A minibinder against an isochorismatase-like protein from Ferroplasmaceae

A phenylalanine sits on one of the target's helices, with a tyrosine beside it and glutamates one turn away on either side. It belongs to the site studied here, on an isochorismatase-like domain-containing protein from Ferroplasmaceae. Every structure and binding effect described below was computed, and none was measured.

Target sequence: MIKPEDSLIILVNYKPEFFRHSFSKMEFLMGMDYMNNFRARFKIPVIFTERELYYPVGNRDVLNLRNRKEENRMKNMPPDSEYDKGFMEEFKNKIEVKNPVKTEKEDIFYHSTLEDEISKTGRNTILLGGFFTDKDIFISSANANLRELNTLVVSDITSTYSERLYFQSLEMISQFVDVIDTRDLGEYFPL

Starting binder, 65 residues: MREFVEFLKKYMSEERAKGVVGFLKNLAKFKLKRKGIPPGHPEYERLYEKWLNEYAEGVRPYLER

Predicted starting complex, target first:
């Protein structure tokens, strides 16, 4: 079903300021380490997408409410860890990362060059990870499905603020795209 | 898992270690669910322990580096 030569990894908001909100930091880094083994072995390309953590402020009250929620989370978060930043930089260095695809919203396709960048790879299967499981990953996997892209969400390389939202969103995501973990990849990729 | 909890406590508080174990258990349960294996299935307990142990073993190299 999934072939390594047709696979593409997309990592959404793989940045320290998103990672620090994660309830499952250690477990996310474990998953990334395992994914990198498959990536390196099978030479799977990686696209990074990035947005700003806060929405642009406008006259819409709903956007202001969301930004206030993020500010409150930031007040209660521990300071950035040099270890966390170093680990993420190590992965990026292994990829020889090109410029990330800039995105404006949780939907990574909305007003972005992502679909063009995917086409340039010649790959038809997307392994999706990054932040946040219940926002960017949920919305983007739904829109990838609507575009008829063969997309799988990789559960141990995504995270969000809370364990409850993490599992609830993955269950909902599983209704329209496959959800796997990095250990499942051995079932699809010959060793 | 008792041995794994004692291992985690070398690196974190007992409260945090229990949180980690709880999340790994939920990951194993979620994997059973997405594979269509409900509680009461003949393989449930075996696969739960298998996948829980696999997640736990993945933690060790991260903490020991």
């Amino acid at each position: 079903m999934i072939k390594p030569e047709d696979s593409l990894i997309i990592l959404v908001n793989y940045k320290p300021e998103f990672f620090r909100h994660s309830f499952s930091k250690m477990e996310f880094l474990m998953g990334m380490d395992y994914m990198n083994n498959f990536r390196a072995r099978f030479k799977i390309p990686v696209i990074f997408t990035e947005r700003e953590l806060y929405y642009p402020v406008g006259n819409r009250d709903v956007l202001n409410l969301r930004n206030r929620k993020e500010e409150n989370r930031m007040k209660n978060m521990p300071p950035d860890s040099e270890y966390d930043k170093g680990f993420m930089e190590e992965f990026k260095n292994k990829i020889e990362v090109k410029n990330p695809v800039k995105t404006e919203k949780e939907d990574i396709f909305y007003h972005s060059t992502l679909e063009d960048e995917i086409s340039k790879t010649g790959r038809n299967t997307i392994l999706l990870g990054g932040f946040f499981t219940d926002k960017d990953i949920f919305i983007s996997s739904a829109n990838a499905n609507l575009r008829e892209l063969n997309t799988l969400v990789v559960s141990d390389i995504t995270s969000t603020y809370s364990e409850r939202l993490y599992f609830q969103s993955l269950e909902m995501i599983s209704q329209f795209v496959d959800v796997i973990d990095t250990r499942d990849l051995g079932e699809y990729f010959p060793l | 898992m008792r041995e794994f909890v004692e291992f985690l406590k070398k690196y974190m508080s007992e409260e945090r270690a229990k949180g980690v174990v709880g999340f790994l258990k939920n990951l194993a349960k979620f994997k059973l669910k997405r594979k269509g294996i409900p509680p009461g299935h003949p393989e449930y307990e075996r696969l739960y322990e298998k996948w829980l142990n696999e997640y736990a073993e993945g933690v060790r190299p991260y903490l020991e580096r």

The binder's second helix lay across that phenylalanine, F167, and reached the target's acidic D181 and D184. Its third helix rested on the target's M26 and M30. All swaps were in the binder, each variant being built on the best design so far and compared with it.

The first variant was F23->P + L24->K + F30->L + R34->Q, all in the second helix. Binder F23 had nestled among the target's F23, S24, E27, E163, Y166 and F167, while L24 grazed target E27. F30 had covered the target's F167, L170, E171 and V179, and R34 had bonded to the target's V179 backbone, D181 and D184. The swaps left a much weaker predicted binder, with no reliable placement. Losing two rings and a charge while putting proline into a helix offered several possible causes.

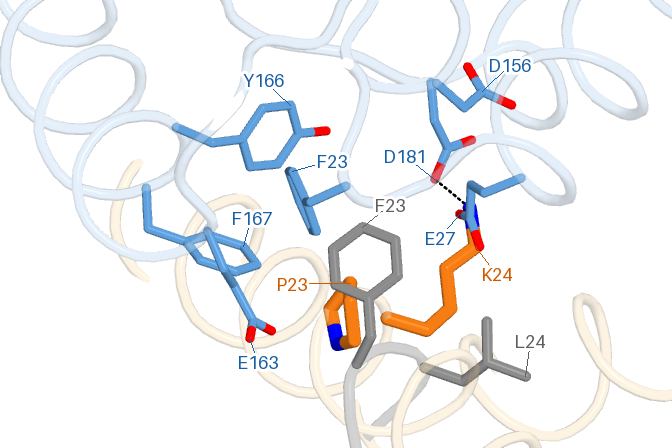
F23->P and L24->K near target F23, E27, Y166 and F167, with old side chains gray, new ones orange and target residues blue. Each close-up shows one of several predicted models, with close polar atoms joined by dashes; the text follows the consensus of the predictions, so the two can differ.

Next came V20->K + K33->F. V20 had touched target M26, and K33 had formed a salt bridge with target E171. The modelled effect was a probable improvement, and both swaps were kept. K20 still touched M26 and added a salt bridge to target E27, while F33 lay against E171. Lysine may have suited position 20 because it offers both a greasy stem and a charged tip, though neither swap was tested alone.

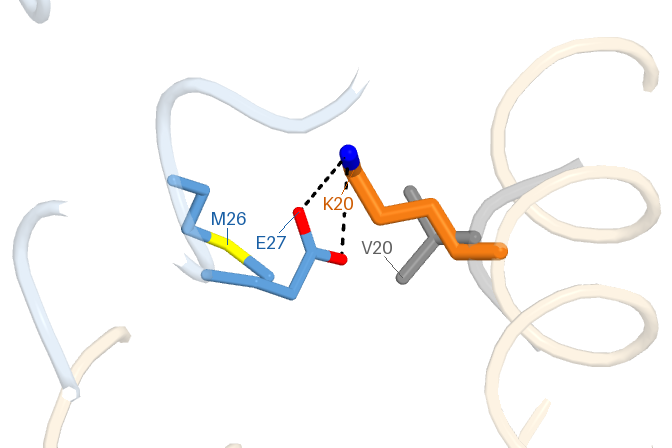
V20->K beside target M26 and E27.

In K20->E + F23->Q + F30->Y + R65->Y, the first three swaps replaced the lysine paired with target E27 and both rings on target F167; R65 had only brushed target D33. The computed verdict was strongly unfavorable. No dependable pose emerged. A glutamate facing E27 and the loss of the ring at 23 were both plausible liabilities.

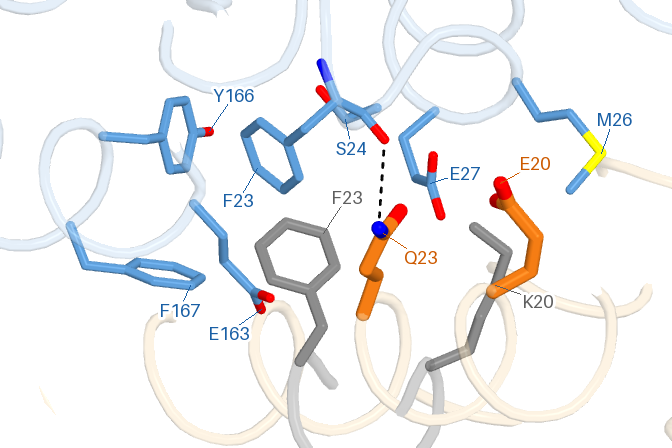
F23->Q and K20->E near target M26, E27, Y166 and F167.

F23->K + F33->H changed the ring beside target Y166 and F167 and the ring on target E171. The variant was expected to fall far short of the best design so far. H33 hydrogen-bonded to E171, but K23 reached only the target's F23, and binder F30 lost target E171 and V179. Lysine probably could not fill the broad, partly aromatic pocket.

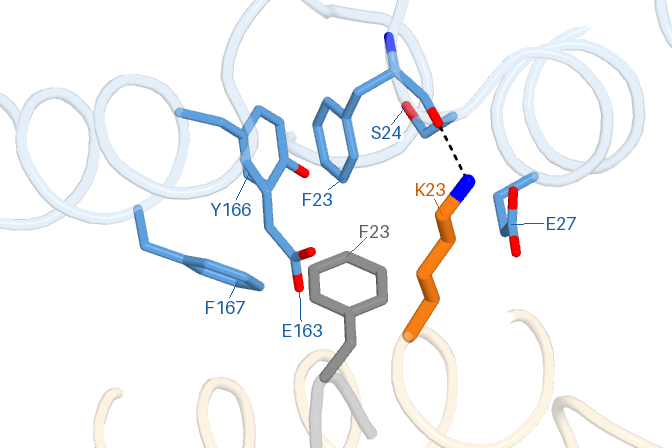
F23->K among target F23, S24, E27, E163, Y166 and F167.

F23->W + F30->M replaced both phenylalanines on target F167. This left a far weaker binder in the prediction. W23 kept most of the old contacts but lost target E163, and M30 held only target F167 and L170. Both replacements were hydrophobic, which suggested that shape mattered too.

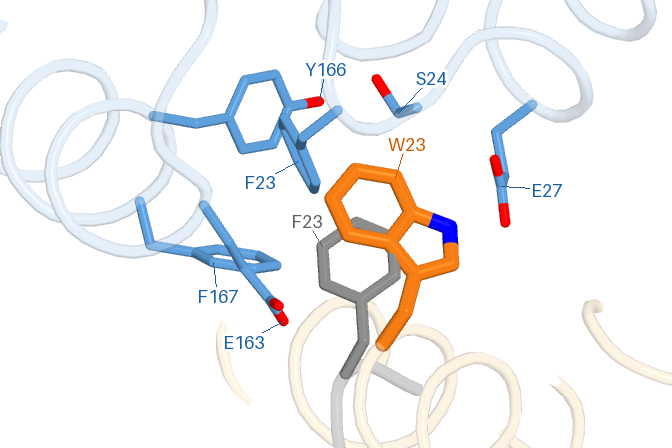
F23->W among target F23, E27, E163, Y166 and F167.

F30->L + G58->P + Y62->I + L63->M altered the ring spanning target F167 to V179 and three third-helix positions. G58 had skimmed the target's M30, Y34 and R183, Y62 had covered its M26, L29 and M30, and L63 had touched its M26. The prediction was a severe impairment. L30 no longer reached target V179, and none of the new third-helix residues held a steady contact. Proline may have distorted that helix just as it lost its tyrosine.

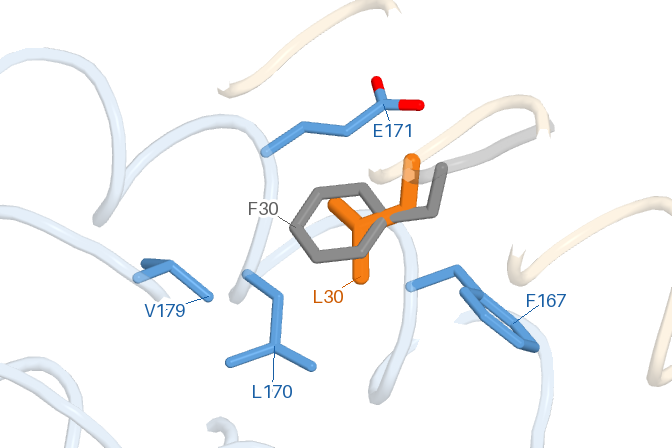
F30->L against target F167, L170, E171 and V179.

For R16->N + L27->R, the old R16 had no lasting target contact and L27 had leaned on target F167. The computed verdict was favorable, and both swaps were carried forward. N16 stayed clear, whereas R27 kept F167 and added salt bridges to target D156 and D181. Arginine's reach from an aromatic surface to nearby acids was the likely explanation, although the pair was never separated.

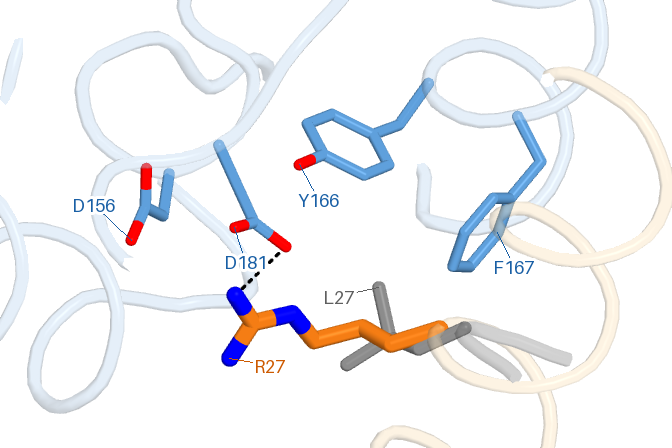
L27->R near target D156, Y166, F167 and D181.

N26->D + F33->W replaced an asparagine that hydrogen-bonded to target E163 and touched F167, along with the ring on target E171. The variant was expected to trail the best design so far by a wide margin. W33 added contact with target S174, but D26 put a negative charge beside E163. Trading a hydrogen bond for repulsion probably hurt, and tryptophan's bulk may have contributed.

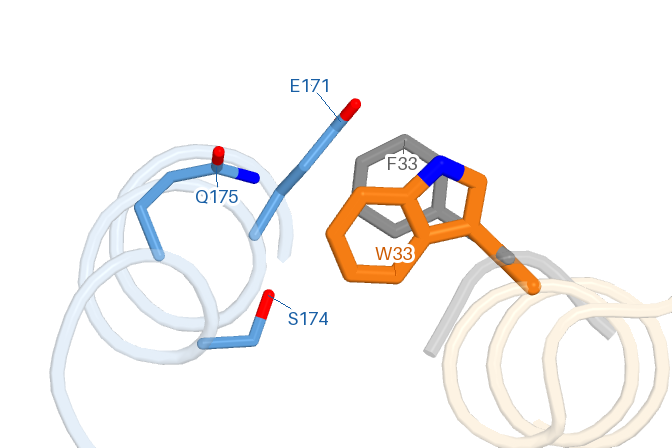
F33->W beside target E171, S174 and Q175.

R34->P + R65->K removed the arginine holding the target's V179, I180, D181 and D184, and another that made no steady contact. The swaps left the binder much weaker in the model. Neither new residue engaged the target. Proline offers no charge or hydrogen-bond donor and strains helices, making it the likelier cause.

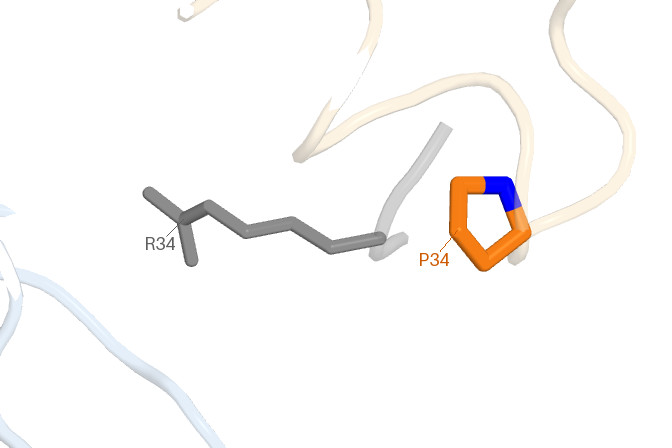
R34->P with the old binder laid onto the new pose, and no target residue near enough to draw.

K20->P + R34->L changed the lysine on target M26 and E27 and that same arginine at target D181 and D184. The computed result was a large impairment, with no trustworthy pose. Both residues had made salt bridges, so lost charge pairing, perhaps with helix damage, could explain it.

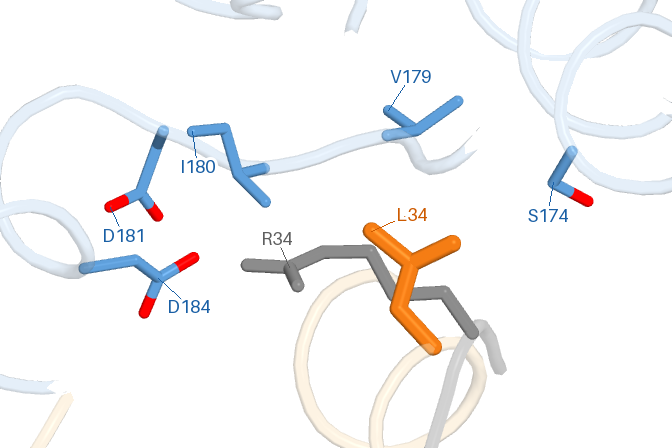
R34->L near target V179, I180, D181 and D184.

In E15->K + N16->E + G22->R + F33->L, the first two positions had no stable contacts, G22 had grazed target E163, and F33 had rested on target E171. The predicted verdict was neutral, and the swaps were not retained. R22 formed a salt bridge with E163, L33 still touched E171, and binder K31 paired with target E187. Extra salt bridges evidently did not guarantee a gain, and position 33 seemed not to require a ring.

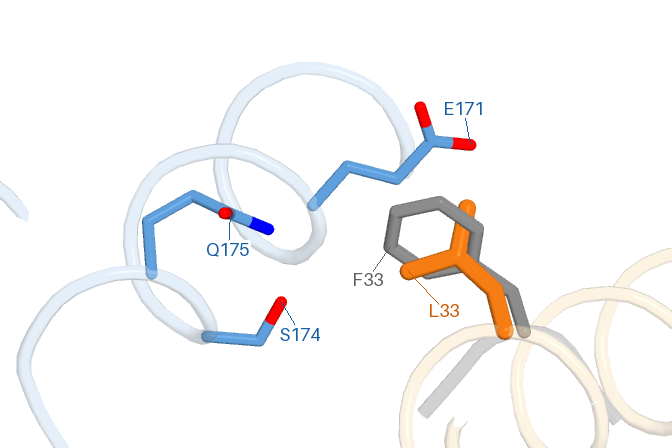
F33->L beside target E171, S174 and Q175.

L8->A + K35->R + P61->A + E64->L changed four residues that by then had no steady target contact. The variant was expected to surpass the best design so far, and all four swaps were kept. R35 formed a salt bridge with target D184, and binder K31 gained one with target E187. The other three remained off the interface. Arginine's reach may have helped, as might removing proline from the third helix, but the contacts could not apportion credit.

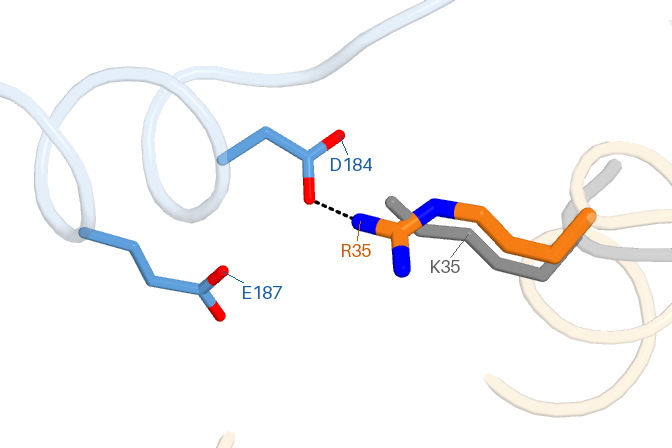
K35->R near target D184 and E187.

R34->W + E54->R replaced the arginine at target V179, D181 and D184, and a glutamate touching target R183 close to the like-charged E187. This left a weaker predicted binder. W34 touched the target's S155, L170 and V179 but made no salt bridges, and binder F30 lost L170 and V179. R54 paired with E187 but sat near the positive R183. Tryptophan may have crowded its neighbor, while position 54 exchanged one repulsion for another.

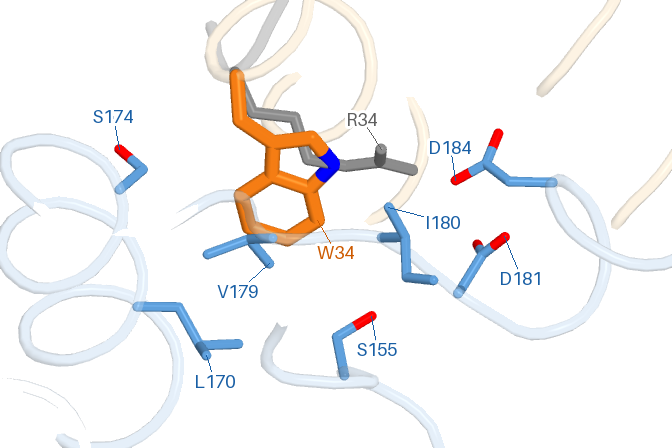
R34->W near target S155, L170, V179, D181 and D184.

F30->Y + Y55->L changed the ring spanning target F167 to V179 and a tyrosine that hydrogen-bonded to target D181 and lay against R183. The model indicated a probable impairment. Y30 kept the old contacts and added a hydrogen bond to the target's L170 backbone. L55 only grazed R183, and binder R27 lost its bridge to D181. That pointed toward the missing Y55, without clearing Y30.

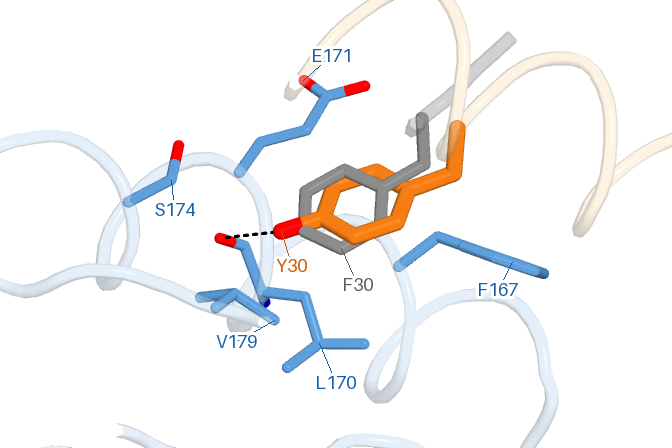
F30->Y among target F167, L170, E171 and V179.

In K20->N + F30->R + E54->Y + L63->I, the old residues had touched, respectively, the target's M26 and E27, its F167 to V179 patch, R183 and M26. The computed verdict was heavily unfavorable. N20 bonded only to the target's E27 backbone, R30 retained just V179, Y54 lost contact, and I63 stayed on M26. A charged side chain probably suited the largely hydrophobic patch poorly, though other losses came with it.

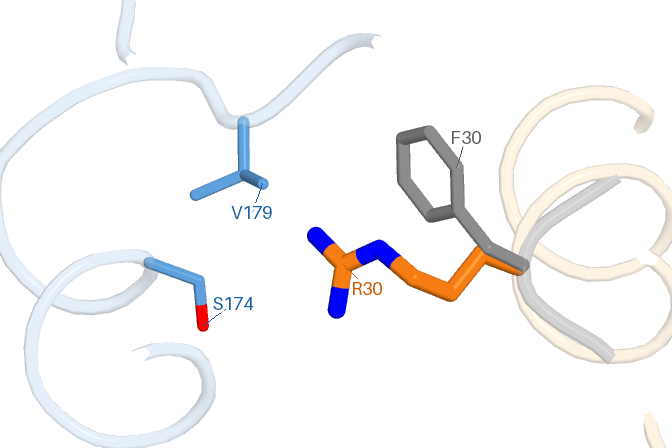
F30->R near target S174 and V179, with the old binder laid onto the new pose.

F23->W + N26->G replaced the ring beside target Y166 and F167 and the asparagine bonded to target E163. The variant was expected to bind far less well than the best design so far. W23 lost Y166, while G26 gave up the hydrogen bond and scarcely reached F167. Tryptophan again seemed an imperfect fit, and glycine may also have loosened the helix.

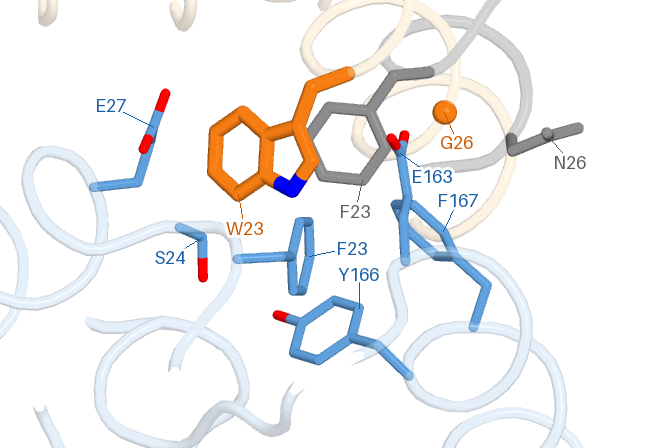
F23->W and N26->G near target F23, E163, Y166 and F167.

The best design overall combined V20->K + K33->F, R16->N + L27->R and L8->A + K35->R + P61->A + E64->L. It was predicted to bind far better than the start, with a confidently modelled interface.

Final binder: MREFVEFAKKYMSEENAKGKVGFLKNRAKFKLFRRGIPPGHPEYERLYEKWLNEYAEGVRAYLLR

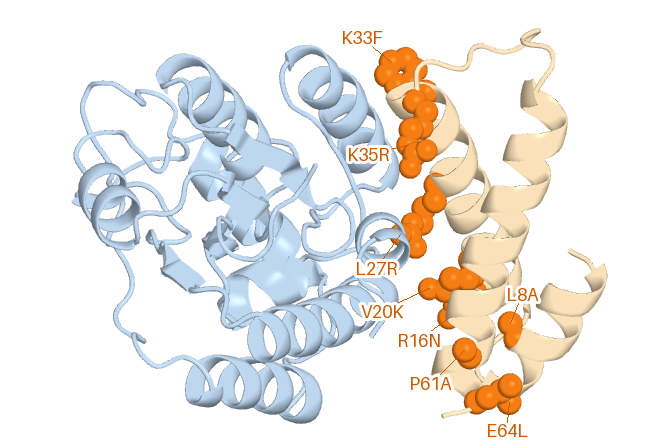
The final complex, with the target pale blue, the binder pale orange and side chains that differ from the start as orange spheres.

For this target, the predictions favored phenylalanines at binder positions 23 and 30 around target F167, with N26 hydrogen-bonding to target E163. They favored long positive side chains facing the target's acids: K20 at E27, R27 at D156 and D181, and K31, R34 and R35 along D181, D184 and E187. Binder position 33 accommodated phenylalanine or leucine. On the third helix, the preferred designs kept Y55 at target D181, and V59, Y62 and L63 on the patch around target M26.

Because swaps always came in groups, these preferences remain inferences. The predictions argued against replacing binder F23, F30 or R34, placing acids opposite target E27 or E163, and introducing proline into the contacting helices.